# Side-chain mutations in a minibinder against a DUF1499 protein

Target, a DUF1499 domain-containing protein from Prochlorothrix hollandica: MFLKLSGQRPTNLGVTKGQLAPCPSSPNCVSSQADSSDAVHYIAPLALNGIKAGAAIAQLQAIIAALPRTTVIEASKTYLYVEFTSQLLGYVDDVEFFVDNKAKAVQVRSASRLGQSDLGVNRKRIETIRRQFTPGS

Starting binder, 70 residues: ETELEIMLKEPKAKILKMTEDDLEFSKKEVKAHLKEAQKENPNPHPLEIVFFKEVIKQVEERIAELKAAQ

The site combines the target's hydrophobic N-terminus (M1, F2, L3), a loop bearing Q87, L88 and L89, strand residue Y91, and the stretch from G115 to V121. Binder helices 1 and 3 share the N-terminus, helix 2 follows Y91 and the G115 stretch, and all three meet the L88–L89 loop.

All structures and outcomes here are computed, not measured. Each mutant is built on and compared with the working design, initially the starting binder.

## 1. F25L, S26E, E36D

Against the target, F25L, S26E and E36D make for a worse predicted binder. In helix 2, leucine loses the contacts F25 makes with target L119 and V121, perhaps through its shorter reach. E26 adds a hydrogen bond to the target's Q87 backbone, and D36 keeps those to the Q116 and S117 backbone, but the set is dropped.

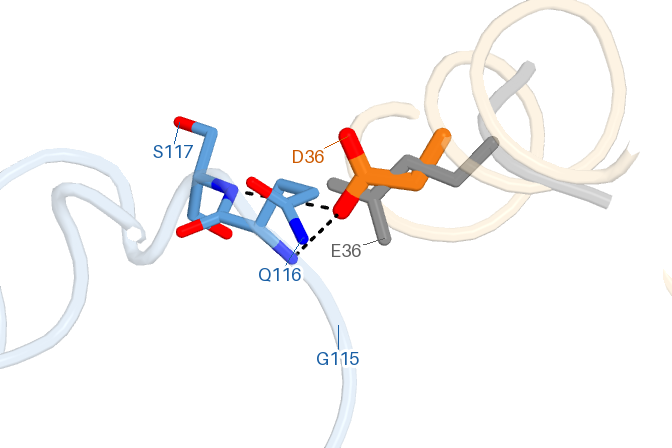
E36D beside target G115, Q116 and S117, with the old side chain gray, the new one orange and target residues blue. Dashes in these pictures mark polar contacts in a single prediction; the text follows the consensus of the predictions, so the two can differ.

## 2. M18Y, D22Y, E36Q

Of the working design and the M18Y/D22Y/E36Q mutant, the working design is predicted to bind far better. The mutant has no reliable docked model. Binder M18 and D22 both adjoin target Q87, where two tyrosines may be too bulky, while E36Q removes a charge beside the Q116–S117 backbone.

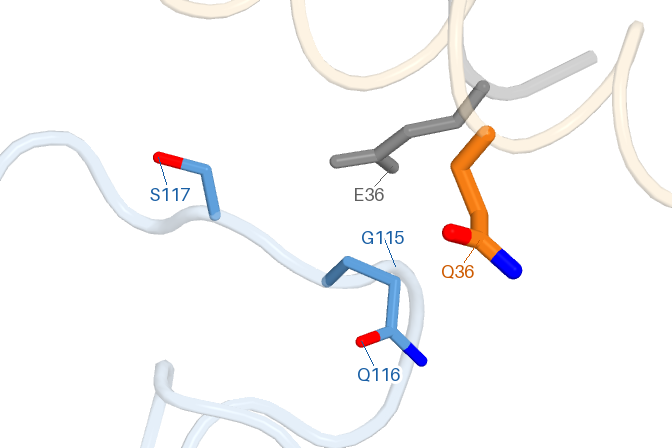
E36Q with target G115, Q116 and S117.

## 3. I6R, K14R, E29Q

With I6R, K14R and E29Q in place, predicted binding rises, and this mutant becomes the working design. R14 in helix 1 still lies against target L88 and now hydrogen-bonds to its backbone. Q29 in helix 2 keeps the contact with target L119 while shedding a charge, and position 6 has no steady contact before or after. In helix 3, E48 gains target L3, and V55 gains L88 and L89. No single mutation can be credited.

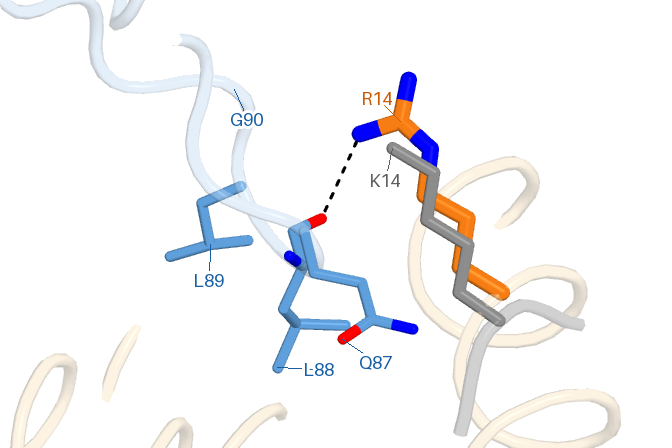
K14R with target Q87, L88, L89 and G90.

## 4. E36L, H45W, V55E

E36L, H45W and V55E make for a far worse predicted binder, with no dependable placement on the target. L36 cannot form the side-chain hydrogen bonds of E36, and W45 enlarges a loop residue next to target F2. E55 puts a carboxylate where valine meets target L88 and L89, plausibly a costly burial of charge.

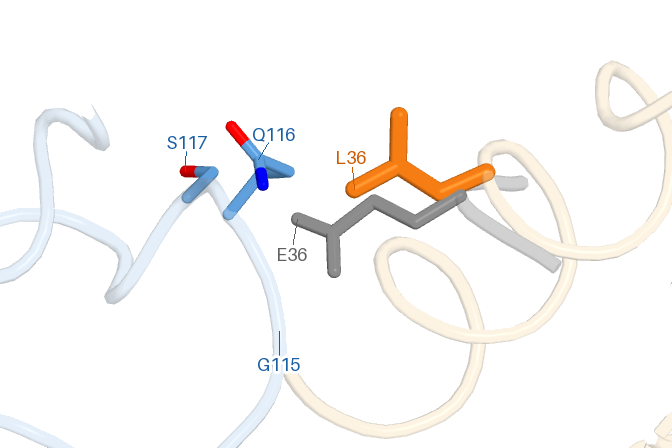
E36L, laid onto the earlier design's pose, with target G115, Q116 and S117.

## 5. R14K, F52H

Between the working design and the R14K/F52H mutant, the better predicted binder is the mutant, which is carried forward. In helix 3, F52 rests against target L5 and L89, whereas H52 hydrogen-bonds to Y91, a pairing open to histidine's polar ring but not to phenylalanine. The restored K14 bonds to the target backbone at Q87 instead of L88. Binder H33 gains target L114 and F51 gains L5, while E36 loses its backbone hydrogen bonds.

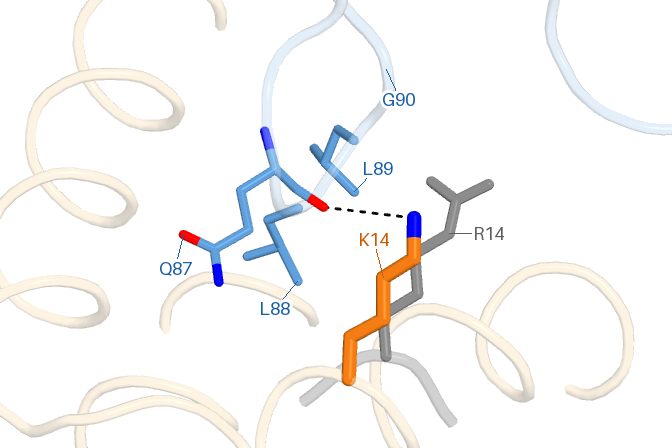
R14K with target Q87, L88, L89 and G90.

## 6. E36D, H45K

With E36D and H45K in place, predicted binding stays about level, and the working design stands. D36 remains beside target G115 and Q116 and adds a hydrogen bond to the Q116 backbone. K45 gives up the histidine's contact with target L3. These changes may be minor, or they may cancel.

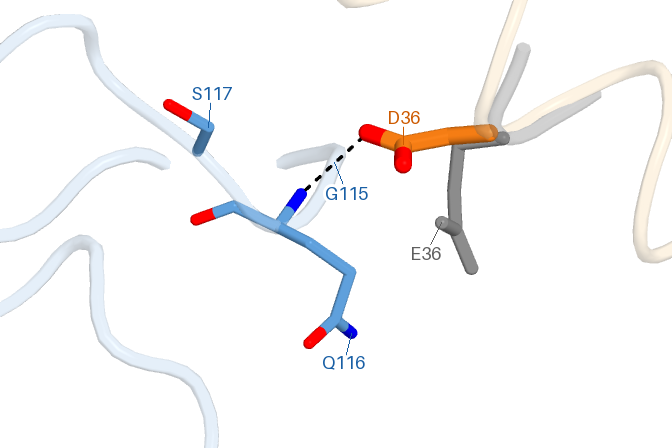
E36D with target G115, Q116 and S117.

## 7. D22E, E36D

Against the target, D22E and E36D leave predicted binding essentially unchanged, and neither is kept. The longer E22 hydrogen-bonds to target Q87, D36 bonds to the Q116 backbone, and binder E40 comes against Q116. Such bonds may gain little over those the same groups make with water.

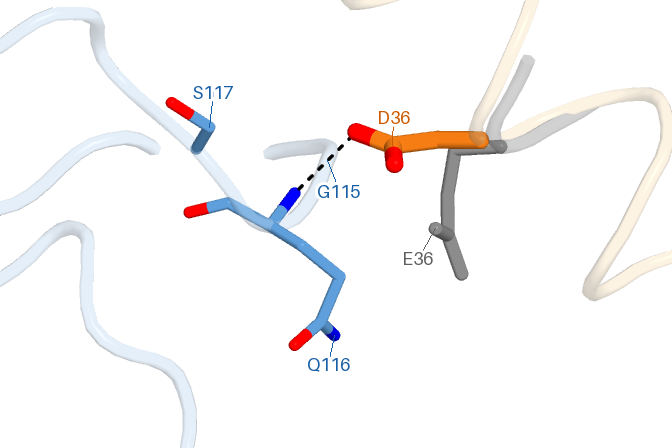
E36D near target G115, Q116 and S117.

## 8. E10T, K14R, P46A

Of the working design and the E10T/K14R/P46A mutant, neither is predicted to be clearly better, so the former stays. Binder positions 10 and 46 have no steady contact in either. R14 moves the backbone hydrogen bond from target Q87 to L88. Either long, basic residue seems to serve, which suggests, without isolating it, that F52H drives the gain in mutant 5.

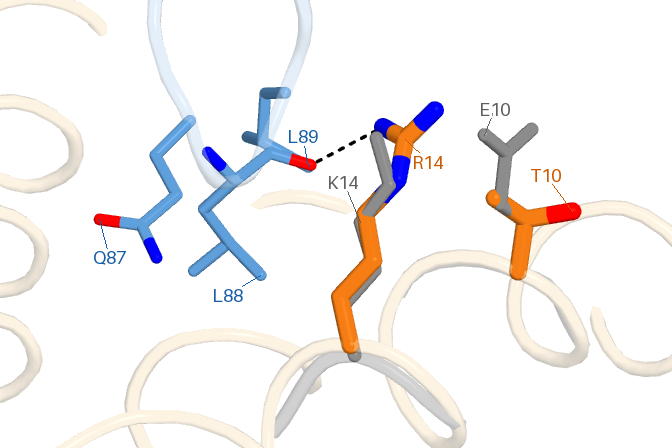
K14R and E10T with target Q87, L88 and L89.

## 9. P11I, E36D, E40A

With P11I, E36D and E40A in place, predicted binding falls, and the mutant is set aside. In helix 1, P11 touches target L89; I11 touches L88 too, and the K14 hydrogen bond shifts from Q87 to L88. D36 again bonds to Q116, and position 40 lacks steady contacts. The contacts do not explain the loss, although replacing proline may alter the local backbone.

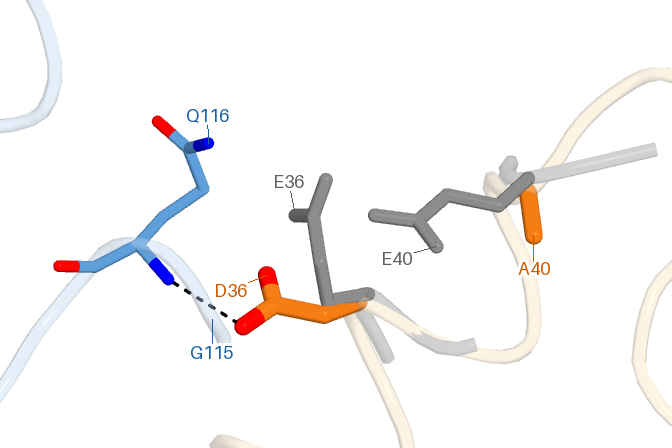
E36D and E40A with target G115 and Q116.

## 10. Q29R, A32G

Q29R and A32G make for a worse predicted binder and are discarded. Q29 lies against target Y91 in the working design, and R29 keeps that contact while adding a salt bridge to D93 and a hydrogen bond to S112. G32 loses only a marginal touch on target S117. Glycine may destabilize helix 2, or burying arginine may cost more than its bonds return.

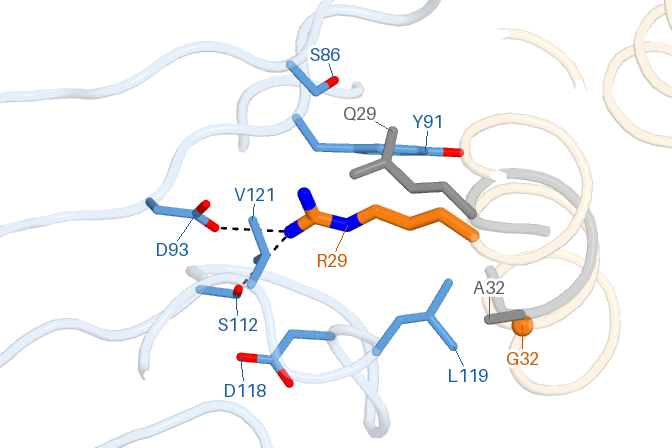
Q29R and A32G with target S86, Y91, D93, S112, D118, L119 and V121.

## 11. M7V, V55A

Between the working design and the M7V/V55A mutant, the prediction favors the working design. M7 extends from helix 1 to target F2 and L3, whereas the short, branched V7 meets only M1. A55 still touches target L89 with a smaller side chain. Both mutations probably thin the hydrophobic packing.

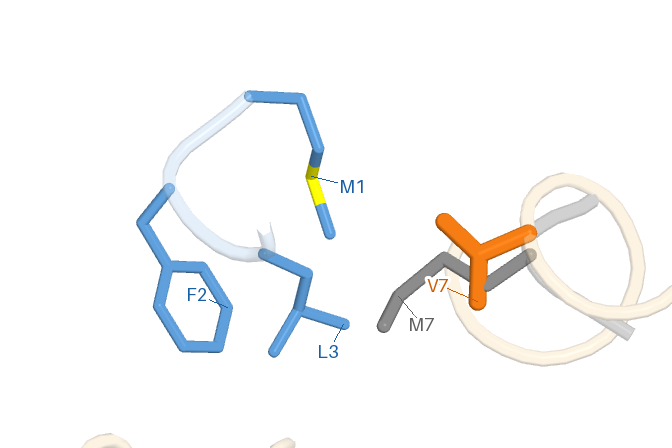
M7V with target M1, F2 and L3.

## 12. K14I, V55Y

With K14I and V55Y in place, predicted binding falls sharply, and no trustworthy complex emerges. Isoleucine cannot supply the hydrogen bond from K14 to the target's Q87 backbone. Tyrosine may also overfill the space valine occupies beside target L89. Neither is retained.

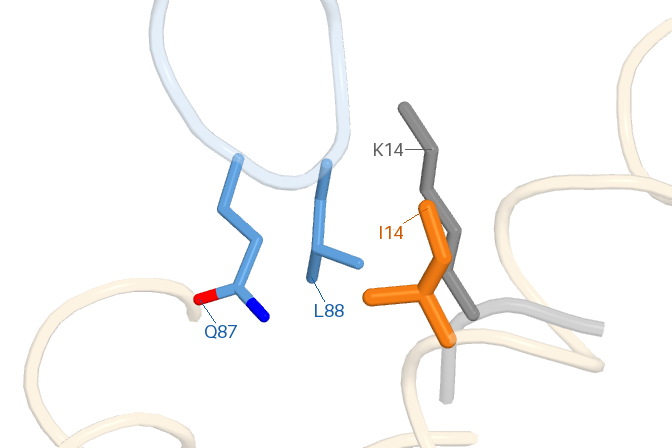
K14I with target Q87 and L88.

## 13. E3L, M7Y, M18T

Against the target, E3L, M7Y and M18T make for a far worse predicted binder. L3 of the binder loses a faint contact with target M1, while Y7 keeps target F2 and L3. T18 hydrogen-bonds to target Q87 but no longer covers L88 as methionine does, and binder K14 and D22 lose their links to Q87. A poorer grip on this loop may explain why the working design prevails.

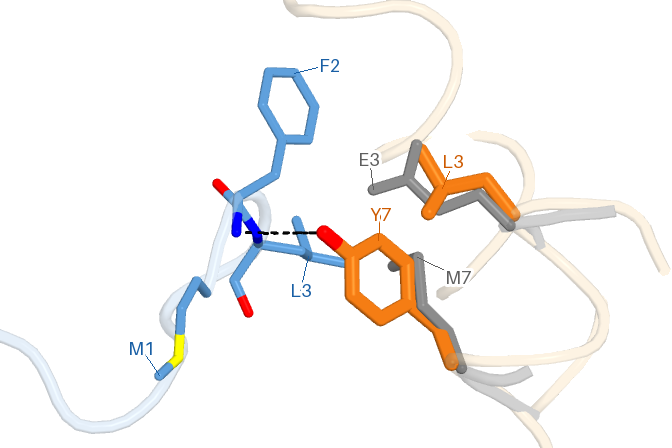
M7Y and E3L with target M1, F2 and L3.

## 14. P11F, A32Q

Of the working design and the P11F/A32Q mutant, the working design is by far the better predicted binder. F11 spreads over target L88 and L89, Q32 meets S117 more fully, and contacts appear with M1 and the Q116 backbone. However, the K14–Q87 and H52–Y91 hydrogen bonds disappear, as does the F51 contact with target L5. The larger side chains may shift the binder out of register.

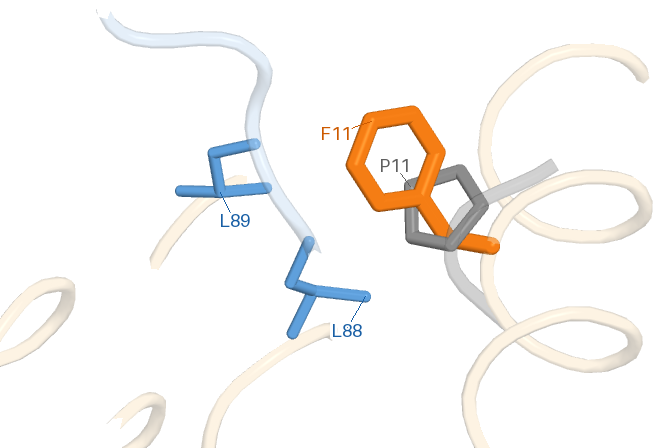
P11F with target L88 and L89.

## 15. D22E, F51G, V55A

With D22E, F51G and V55A in place, predicted binding drops steeply, and the set is rejected. F51 lies against target L5 and L89, but G51 only grazes F2. A55 keeps L89, and E22 bonds to Q87 as in the neutral mutant 7. Lost hydrophobic bulk in helix 3 is the likeliest cause.

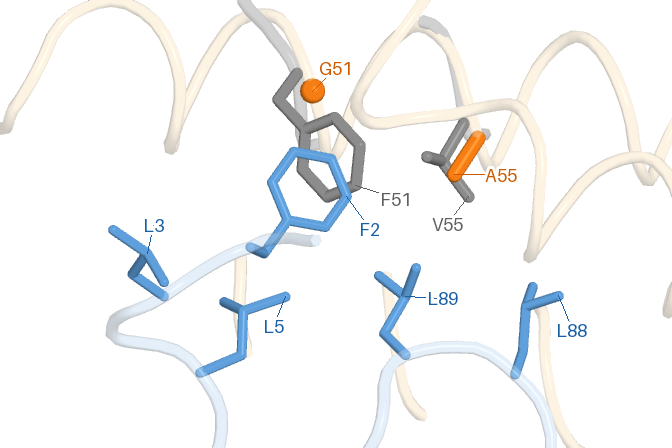
F51G and V55A with target F2, L3, L5, L88 and L89.

## 16. S26P, K28A

S26P and K28A make for a worse predicted binder and are not kept. Position 26 still touches target L88, and position 28 still skims L119. Binder E36 regains its backbone hydrogen bonds, while D22 loses target Q87. Proline lacks an amide hydrogen and may distort helix 2.

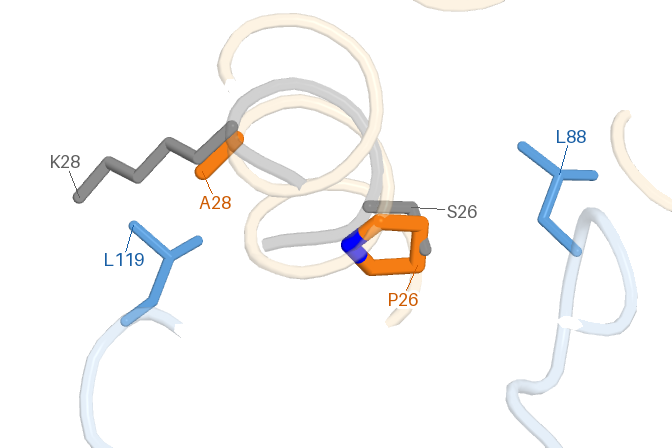
S26P and K28A with target L88 and L119.

## 17. E36I, F51L

Between the working design and the E36I/F51L mutant, the working design is expected to bind better. I36 keeps target Q116 but loses G115. L51 only brushes target L3, L5 and L89, and the L89 contact of binder P11 is lost while H52 gains one. Leucine, though hydrophobic, appears too small to replace the ring.

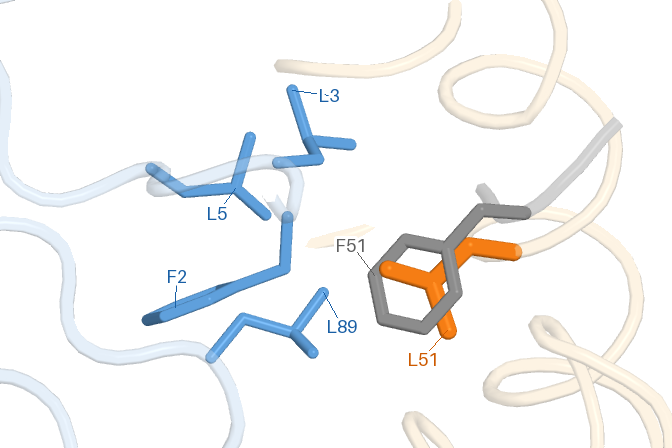
F51L with target F2, L3, L5 and L89.

## 18. K9R, E10T, E36D

With K9R, E10T and E36D in place, predicted binding holds roughly steady, so the working design remains. Positions 9 and 10 of helix 1 have no steady target contact either way. D36 once more bonds to the target's Q116 backbone without evident benefit.

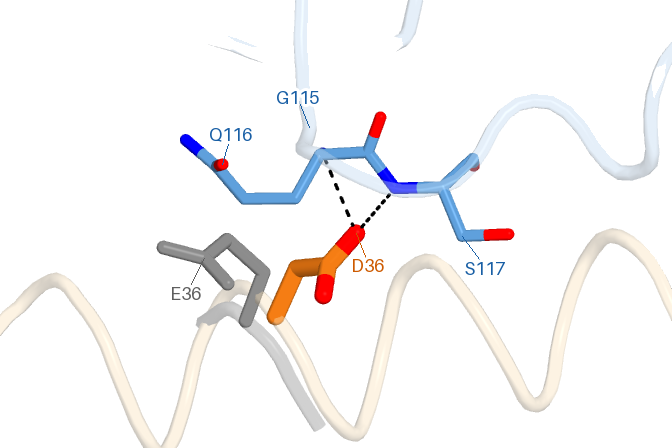
E36D alongside target G115, Q116 and S117.

## 19. E3F, H45R, F51P

Against the target, E3F, H45R and F51P make for a far worse predicted binder and are discarded. Binder F3 and R45 make no steady contact, and P51 loses target L5 and scarcely reaches L89. H52 gains L89, but P11, K14 and D22 lose packing against the Q87–L89 loop. Proline both removes the ring and probably disrupts helix 3.

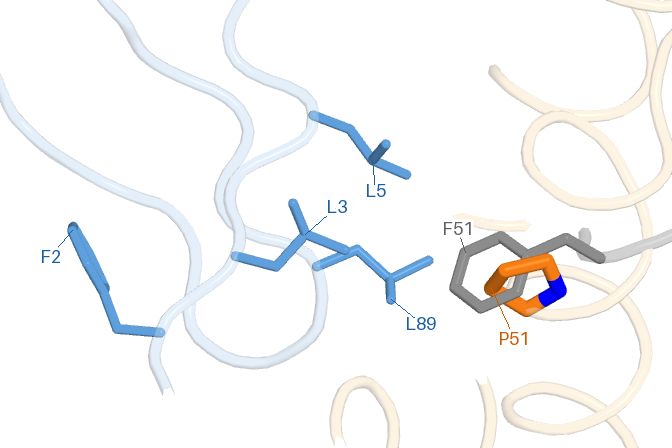
F51P with target F2, L3, L5 and L89.

## The final design and what the target favors

The best design is mutant 5, which differs from the start by I6R, E29Q and F52H. It is predicted to bind far better than the start, with a confidently modelled interface.

Final sequence: ETELERMLKEPKAKILKMTEDDLEFSKKQVKAHLKEAQKENPNPHPLEIVFHKEVIKQVEERIAELKAAQ

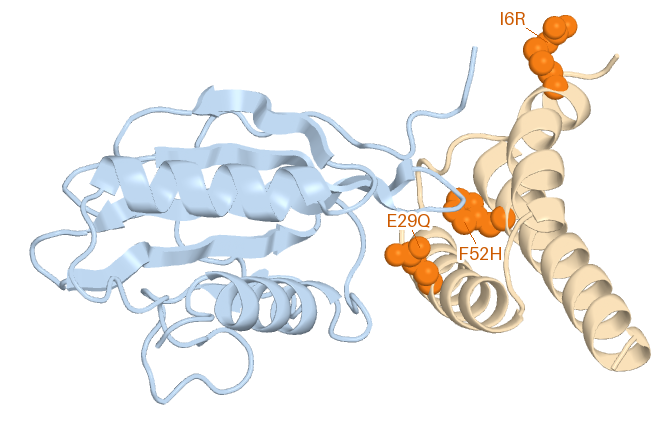
The final complex, with the target pale blue, the binder pale orange and side chains that differ from the start as orange spheres.

The predictions favor close-fitting cover of target L88 and L89, supplied by binder P11, I15, M18, S26, V30, F51 and V55. They favor a large aromatic at 51, also reaching target L5, methionine at 7 against F2 and L3, and phenylalanine at 25 against L119 and V121. Around these, they favor lysine or arginine at 14 for the loop backbone, and Q29, H33 and hydrogen-bonding H52 beside target Y91. Either acid appears acceptable at 22 and 36, and the changes tried at 9, 10 and 46 seem tolerated.

Because mutations come in groups, each preference is an inference. The predictions argue against shrinking 7, 25 or 51, enlarging 11, replacing V55 with a charged, bulky or smaller residue, and introducing proline or glycine within helices. Extra hydrogen bonds or a salt bridge do not in themselves signal stronger predicted binding.